Antibody Fv substitutions against a Pomacea canaliculata globin

Target, globin from Pomacea canaliculata: MVITRSWKCFYEKVCSFGVYEFLNLLTDLPEYEEAMRLIKLTSSYKFLSAMDFNAHFLSMLTIIEKCMARLEVDDLPLLEDILHKVGTDHIGRGVNPENFDLVIPPMVAGMKQMLEDKWTEKEDIAWTNFFTLMIHIMQEPAWSTSSIT

Starting Fv, numbered sequentially along each chain: VH: DVQLQESGPSLVKPSQTLSLTCSVTGDSISSNVWSWIRKFPGNRLEYMGYVSFTGRTFYNPSLKSRISITRDTSKNQYYLDLNSVTTEDTATYYCANLTLYYWGQGTLVTVSA VL: DIVLTQSPATLSVTPGNSVSLSCRASQSVGNLLHWYQQKSHESPRLLIKYASTRLSGIPSRFRGRGRGTRFRLSINSVETEDFGMYFCQQRRRGRFTFGGGTKLEIK

A model of the two together, with the target as the first chain:
């Protein structure tokens, strides 16, 4: 799969470059600035501060790695369970599930910057598809009466 | 190199099931998320739903459970079934990926007695 | 569902002139608004993603702008190959909806 191959390359580069250096790179991206602007327009919630936003991207990298690990062993039910738990946790902290998708543009742009010439239109499409699906699965607990603790 | 091609009947009678096939080349359907979209006469587009590599489906609520999207990974194909069609289901049907970057050529399906 | 209202429905233009197409959302979609072109006898083609980002191979005469509920697609110096239908599309709330389209035709 395009996403599992590019993820391995990205993860190796982030480990070499430094996780906090990657987060600093994100803050310089136009996509990050626009996402922060949109978050301010839809919520001025304290947990969406710049520091909390960086911690959010760190957690997102961990979740993506867990998802890639499940894909490599074809454990799709556990992959979905991981994503449902992430969605439920965010809802429980008062995050509006309608805003889950605002992180897609800055995340794709950050990966593109890190992978440079190894990032083509194929990677852009594949990762946008995956993140879109991931967000949809995370949103399902908010759309269902089956959300339980 | 990803290519999608719709196939199926061009004419369906009211109350029957509209069944279409999308054949995918240049990528495995088991590694992506695949959609159906339709364009009505008068150029209105409607997103119908998707099937993911996890086997998860999403259906537009406006189709009121008349829709089924399935796949056969061994044939690298995915399918649309739309039950109990009426003349209002006459449209050009497209297969595409989830974020609508790759599109098939489209196939016109007319629902007429 | 989020309703996207495009205006005008039809826009007649002489090649070489510039146009601007409007898309209004019933609720905020942030910058998660996308523009498609469909020429006669062709499938839709993604032009602009995330309100303003052109896809590879899209001429610079196409420019998108906007956020929230109001979006515009500008085409500077329209060329004959630009005639066709233009649709906006959003992907928020797990539901994808399209605008009703603007037909760009030769004057």
């Amino acid at each position: 799969m395009v996403i599992t191959r590019s993820w391995k390359c990205f993860y190796e580069k982030v480990c070499s470059f430094g996780v906090y250096e990657f987060l600093n790179l994100l803050t310089d991206l136009p996509e990050y600035e626009e996402a922060m602007r949109l978050i301010k327009l839809t919520s001025s919630y304290k947990f969406l501060s710049a520091m909390d936003f960086n911690a959010h991207f760190l957690s997102m990298l961990t979740i993506i790695e867990k998802c890639m690990a499940r894909l490599e062993v074809d454990d799709l039910p556990l992959l979905e369970d991981i994503l449902h738990k992430v969605g439920t946790d965010h809802i429980g902290r008062g995050v509006n599930p309608e805003n889950f998708d605002l992180v897609i543009p800055p995340m794709v742009a950050g990966m593109k910057q890190m992978l440079e010439d190894k990032w083509t239109e194929k990677e852009d499409i594949a990762w946008t598809n995956f993140f879109t699906l991931m967000i949809h699965i995370m949103q399902e607990p908010a759309w269902s009466t089956s959300s339980i603790t | 190199d990803v290519q999608l091609q719709e196939s199926g009947p061009s004419l369906v009678k009211p109350s029957q099931t509209l069944s279409l096939t999308c054949s995918v080349t240049g990528d495995s359907i088991s590694s992506n998320v695949w959609s159906w979209i339709r364009k009505f006469p008068g150029n209105r587009l409607e997103y119908m739903g998707y099937v993911s590599f996890t086997g998860r489906t999403f259906y537009n609520p406006s189709l009121k459970s008349r829709i089924s999207i399935t796949r056969d990974t061994s044939k690298n194909q995915y399918y649309l079934d739309l039950n109990s069609v009426t003349t209002e289901d006459t449209a050009t049907y497209y297969c595409a990926n989830l974020t609508l970057y790759y599109w098939g050529q489209g196939t016109l399906v007319t629902v007429s007695a | 569902d989020i309703v996207l209202t495009q205006s005008p429905a039809t826009l007649s233009v002489t090649p070489g002139n510039s146009v601007s197409l409007s898309c209004r959302a019933s609720q905020s979609v942030g910058n998660l608004l996308h523009w498609y072109q469909q020429k006669s006898h062709e499938s839709p083609r993604l032009l602009i993603k995330y309100a303003s980002t052109r896809l590879s191979g899209i001429p610079s005469r196409f420019r998108g702008r906007g956020r929230g509920t109001r979006f515009r697609l500008s085409i500077n110096s329209v060329e004959t190959e630009d005639f066709g239908m233009y649709f906006c599309q959003q992907r928020r709330r797990g539901r994808f909806t399209f605008g009703g389209g603007t037909k760009l035709e030769i004057k």

Nothing was measured in the laboratory; all structures and outcomes were computed predictions.

Variant 1. Heavy-chain S31→F and T54→R altered CDR-H1 and CDR-H2. S31 had grazed target M1, while T54 touched target L76 and hydrogen-bonded to E80. Following these substitutions, the binder was predicted to bind more strongly, and it became the current lead. In a shifted pose, F31 lay against target L71, L76, L79, L133 and I137, and R54 formed a salt bridge with target E80. Hydrophobic burial and charge pairing may both have helped.

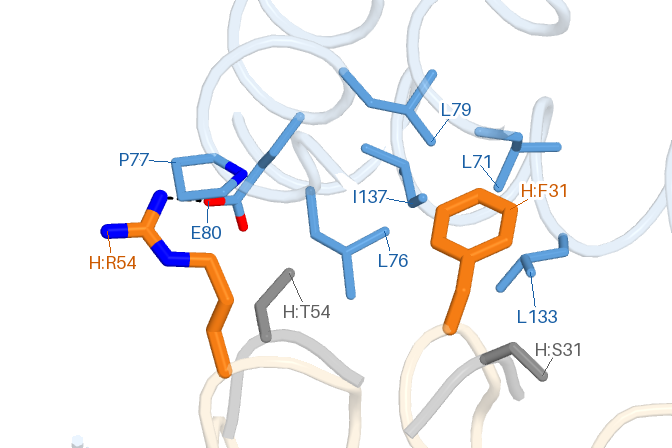
Heavy-chain S31→F and T54→R near target L71, L76, L133 and E80, with the old binder overlaid on the new pose (old side chains gray, new orange, target blue). Each close-up shows one of several predicted models, with close polar atoms joined by dashes; some don't hold up in repeat predictions, and the text doesn't count them.

Variant 2. Heavy-chain R54→T and R56→K accompanied light-chain R92→L and R93→G. The heavy-chain arginines had paired with target E80, and the light-chain arginines with target E98. Predicted affinity, with the current lead as reference, decreased sharply. No reliable binding arrangement emerged, perhaps because positive charge was withdrawn from two acidic sites at once.

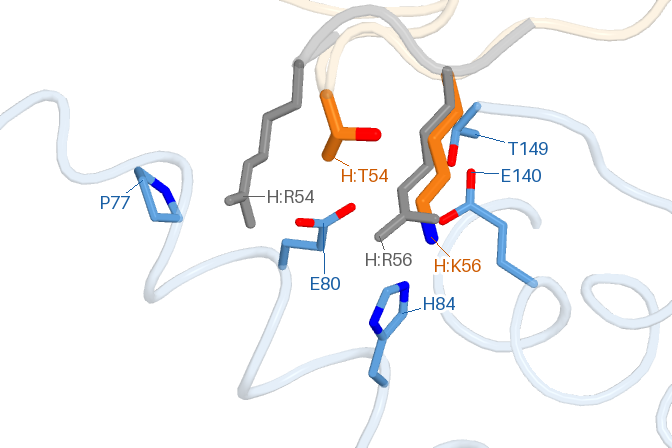
Heavy-chain R54→T and R56→K, overlaid on the earlier design's pose, near target P77, E80 and E140.

Variant 3. Light-chain L32→K and R93→V replaced a leucine touching target D101 and an arginine that met target W143 and paired with E98. In silico, affinity declined relative to the current lead. K32 gained a salt bridge with target D101, while V93 kept contact with target E98 and W143 but carried no charge. The new ion pair apparently did not make up for the old one.

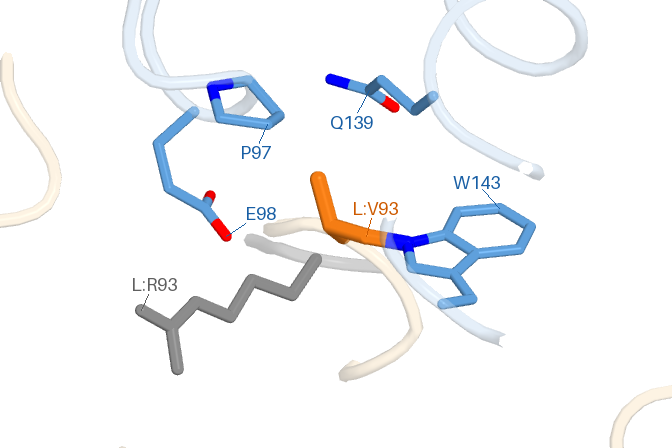
Light-chain R93→V near target E98, Q139 and W143.

Variant 4. Heavy-chain Y101→D was combined with light-chain Y50→M. Y101 had rested on target I125, and Y50 on target I104 and P105. The pair likely disfavored complex formation, and by a wide margin. The pose shifted, and M50 retained target P105 but lost I104. Heavy-chain D101 still touched target I125, a poor partner for a carboxylate. Losing either ring could have been costly.

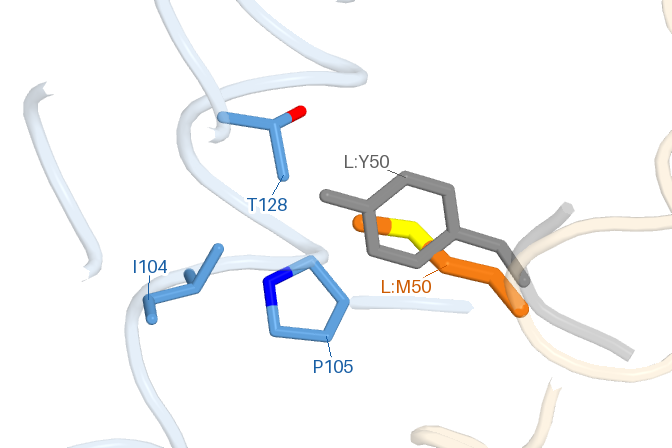
Light-chain Y50→M near target I104, P105 and T128, with the old binder overlaid on the new pose.

Variant 5. Heavy-chain R56→H and N97→H changed an arginine paired with target E80 and a CDR-H3 asparagine at the edge of target N129. Following these substitutions, the binder was predicted to bind far more weakly. Each histidine only brushed the same partner. The salt bridge was gone, as expected for a shorter, mostly neutral side chain, but the contacts did not reveal which substitution mattered.

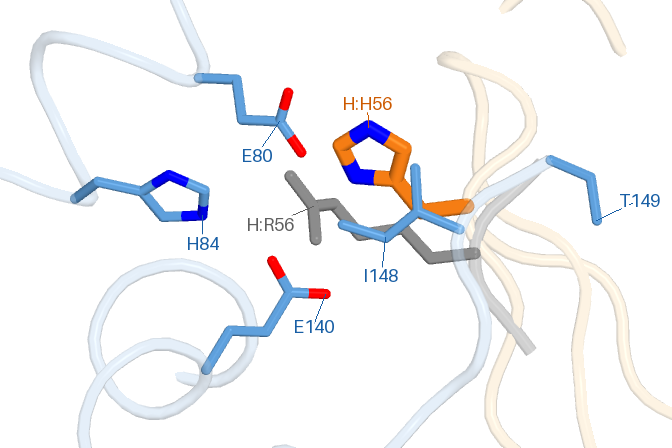
Heavy-chain R56→H near target E80, H84 and E140.

Variant 6. Heavy-chain F31→S and R54→T removed the ring on the patch around target L76 and a salt bridge to target E80. Alongside came heavy-chain T99→V, at a hydrogen bond to target N129, and light-chain R92→S, at a salt bridge to target E98. Computed affinity was roughly maintained, and the current lead was kept. The pose shifted, V99 lay against target T128, N129 and T132, and heavy-chain V33 and Y50 regained target L133. These contacts may have offset the losses.

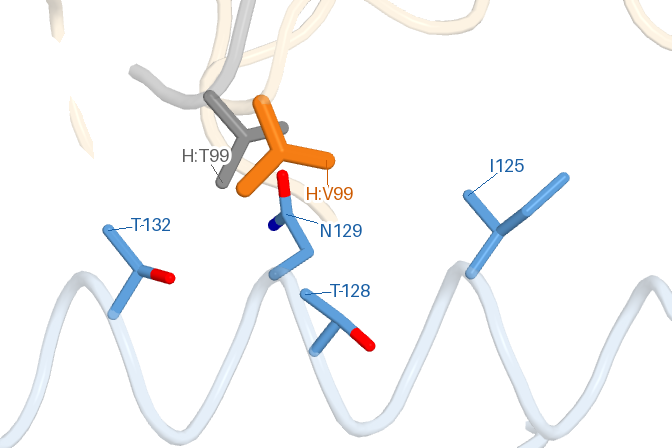
Heavy-chain T99→V near target T128, N129 and T132.

Variant 7. Heavy-chain L98→F and light-chain Y50→L changed residues lying on target T132 and L133, and on target I104 and P105, respectively. In silico, affinity fell far below that of the current lead. F98 additionally reached target H136, but L50 lost target I104, and heavy-chain T99 lost its hydrogen bond to target N129. Together with variant 4, this suggested that an aliphatic group replaced the tyrosine poorly, although F98 may also have been too bulky.

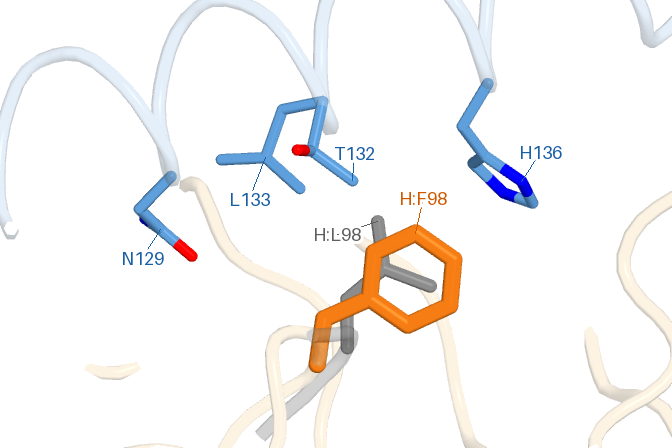
Heavy-chain L98→F near target T132, L133 and H136.

Variant 8. Heavy-chain R56→H, at the salt bridge to target E80, was paired with light-chain G30→P, where glycine had skirted target L38. The combination likely left complex formation about unaffected, and it was not carried forward. H56 touched target I148, and P30 met target L38 and L102. Either this nonpolar contact compensated for the lost bridge, or N97→H had caused much of the decline in variant 5.

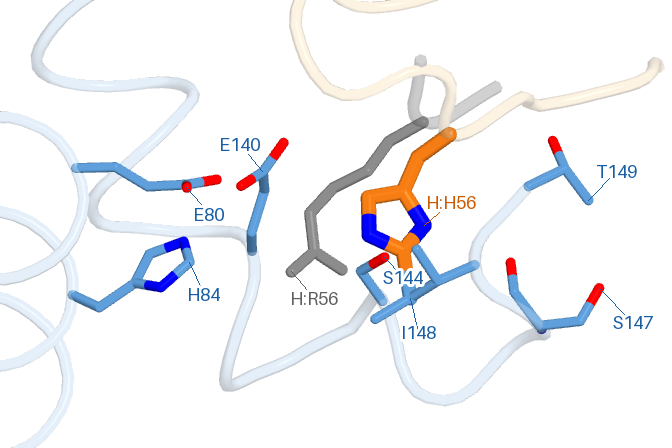
Heavy-chain R56→H near target E80, E140 and I148.

Variant 9. Heavy-chain F58→Y altered a residue without persistent target contact, and light-chain G30→Y enlarged the CDR-L1 glycine beside target L38. Following these substitutions, the binder was predicted to bind more strongly, and it became the current lead. Y30 spread across target L38, T42 and L102, whereas Y58 still had no stable partner. Covering the leucines was the more plausible cause, though neither substitution was tested alone.

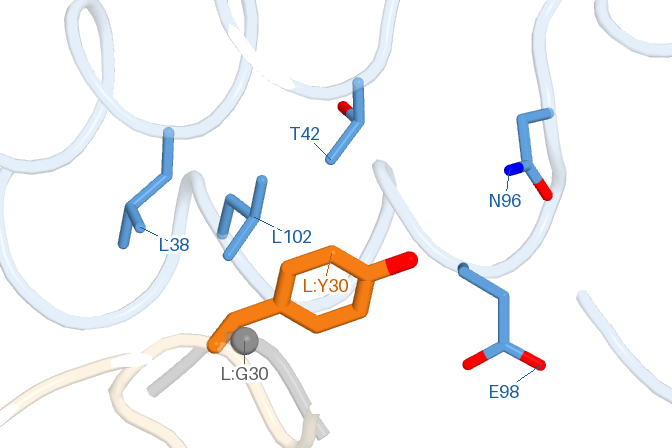
Light-chain G30→Y near target L38, T42 and L102.

Variant 10. Heavy-chain Y50→Q and G55→K changed residues touching target H136 and grazing target I148 and T149, respectively. Light-chain K49→Y and Y50→I replaced a lysine bonded to target D124 and T128 and the ring on target I104 and P105. Predicted affinity decreased steeply against the current lead. The complex could not be modelled reliably, so the loss of a salt bridge and both tyrosine contacts was only a possible explanation.

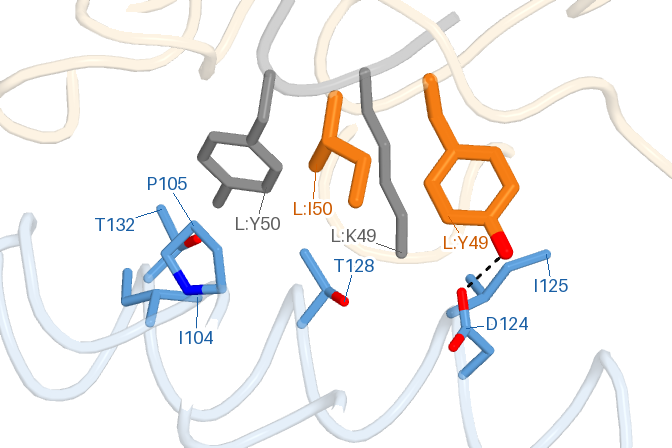
Light-chain K49→Y and Y50→I near target I104, P105, D124 and T128.

Variant 11. The heavy chain received S52→R, R56→K, T99→V and Y101→W. S52 had scarcely reached target H136 and E140, and R56 had paired with target E80 and E140. T99 had lain along target T128, N129 and T132, while Y101 touched target I125 and hydrogen-bonded to E121. In silico, affinity improved, making this variant the current lead. R52 bridged target E80 and E140, and K56 kept the E80 pairing. V99 added a backbone hydrogen bond to target N129, and W101 covered target D124, I125 and T128. Added positive charge and a broader ring probably suited these surfaces, but their shares were not separable.

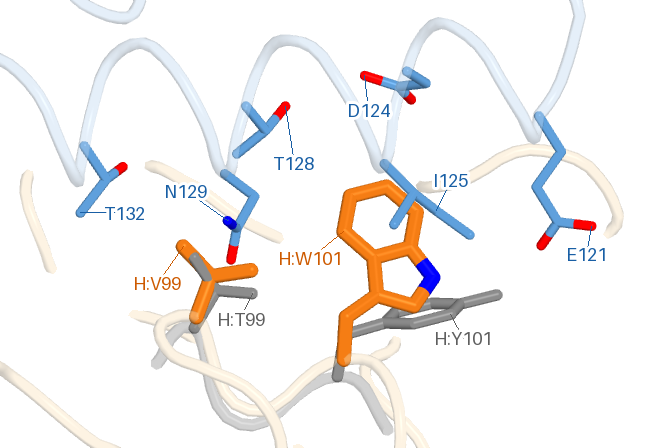
Heavy-chain T99→V and Y101→W near target D124, I125, T128, N129 and T132.

Variant 12. Heavy-chain F31→W enlarged the ring on the patch around target L71, L76 and F130, while heavy-chain L98→P replaced the leucine on target T132 and L133. The pair likely disfavored complex formation relative to the current lead. W31 reached no new partners, P98 made no lasting contact, and light-chain Y30 lost target L38 and L102. Proline may have both removed a useful contact and distorted CDR-H3.

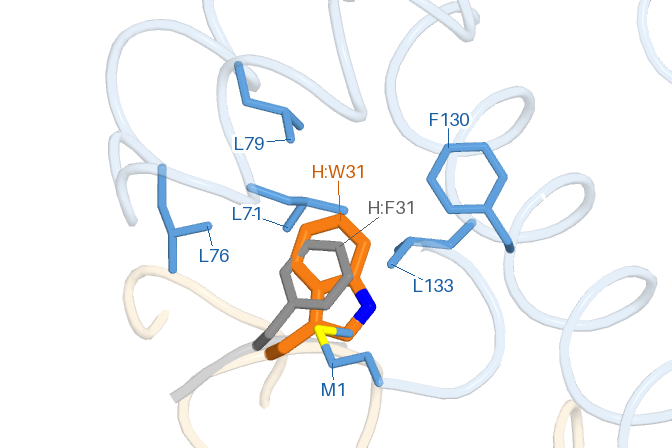
Heavy-chain F31→W near target L71, L76, L79, F130 and L133.

Variant 13. Heavy-chain R52→E accompanied light-chain T53→S, S56→T and R93→G. R52 had bridged target E80 and E140, and R93 had paired with target E98. T53 and S56 had only grazed target E31 and E121, respectively. Following these substitutions, the binder was predicted to bind much more weakly. E52 sat near the like charge of target E140, and G93 lost the bridge to target E98. Repulsion and lost ion pairs probably outweighed the conservative exchanges.

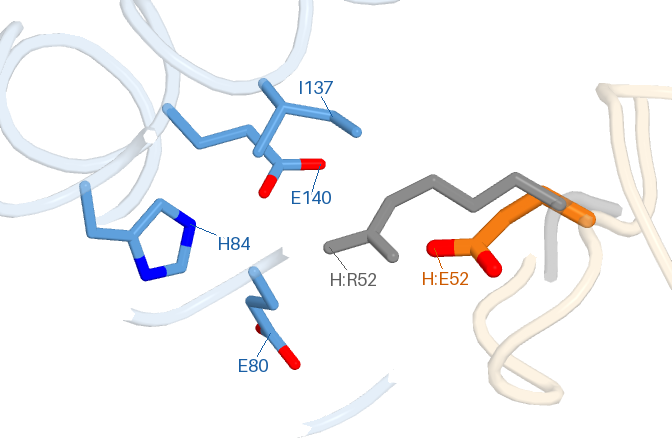
Heavy-chain R52→E near target E80, I137 and E140.

Variant 14. Heavy-chain Y59→R changed a residue with no regular target contact, and light-chain R91→K changed one that paired with target D101 and touched T132. Computed affinity was approximately maintained, and the current lead stood. R59 only skimmed target T149. K91 traded the salt bridge for a hydrogen bond to target H136, perhaps an even exchange.

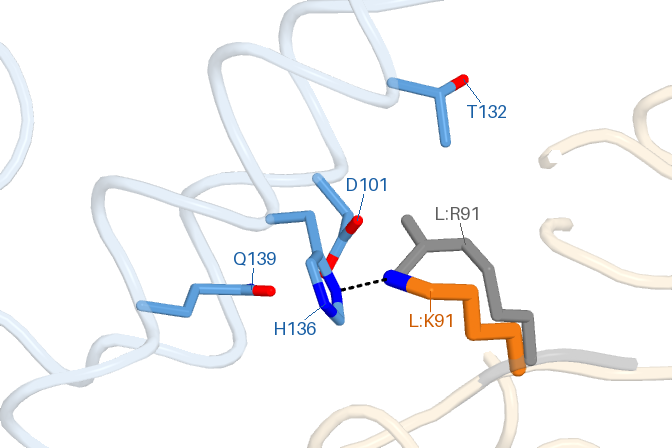
Light-chain R91→K near target D101, T132 and H136.

The best design overall was variant 11, predicted to bind far more strongly than the starting Fv. It carried heavy-chain S31→F, S52→R, T54→R, R56→K, F58→Y, T99→V and Y101→W, plus light-chain G30→Y.

Final sequences: VH: DVQLQESGPSLVKPSQTLSLTCSVTGDSISFNVWSWIRKFPGNRLEYMGYVRFRGKTYYNPSLKSRISITRDTSKNQYYLDLNSVTTEDTATYYCANLVLWYWGQGTLVTVSA VL: DIVLTQSPATLSVTPGNSVSLSCRASQSVYNLLHWYQQKSHESPRLLIKYASTRLSGIPSRFRGRGRGTRFRLSINSVETEDFGMYFCQQRRRGRFTFGGGTKLEIK

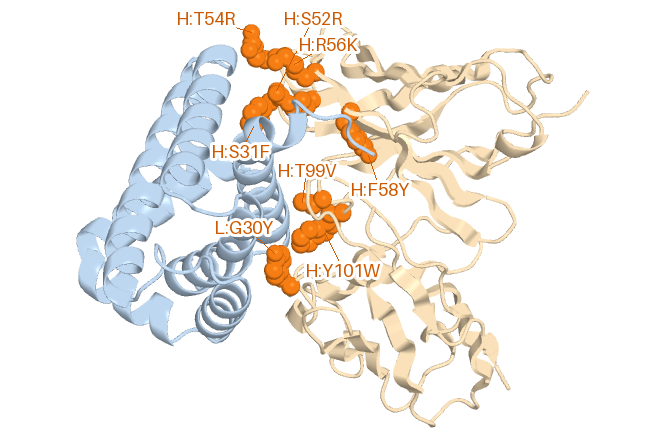
The final complex, with the target pale blue, the binder pale orange and side chains differing from the start as orange spheres.

Although no substitution was tested alone, the predictions favored basic side chains opposite the target's acids. Heavy-chain R52, R54 and K56 faced target E80, with R52 also reaching E140. Light-chain R92 and R93 faced target E98, and light-chain K49 faced target D124. They also favored aromatic cover of nonpolar patches: heavy-chain F31 and F53 around target L76 and L133, heavy-chain W101 on target I125, light-chain Y30 on target L38 and L102, and light-chain Y50 on target I104 and P105. Modest aliphatic residues at heavy-chain 98 and 99 suited the helix from target T128 to L133.

Some losses were tolerated in combination, including those of heavy-chain F31, R54 and R56 and light-chain R92. The predictions argued against acids at heavy-chain 52 or 101, histidine at heavy-chain 97, and proline or phenylalanine at heavy-chain 98. Every variant that replaced light-chain Y50 or R93 was predicted to bind more weakly.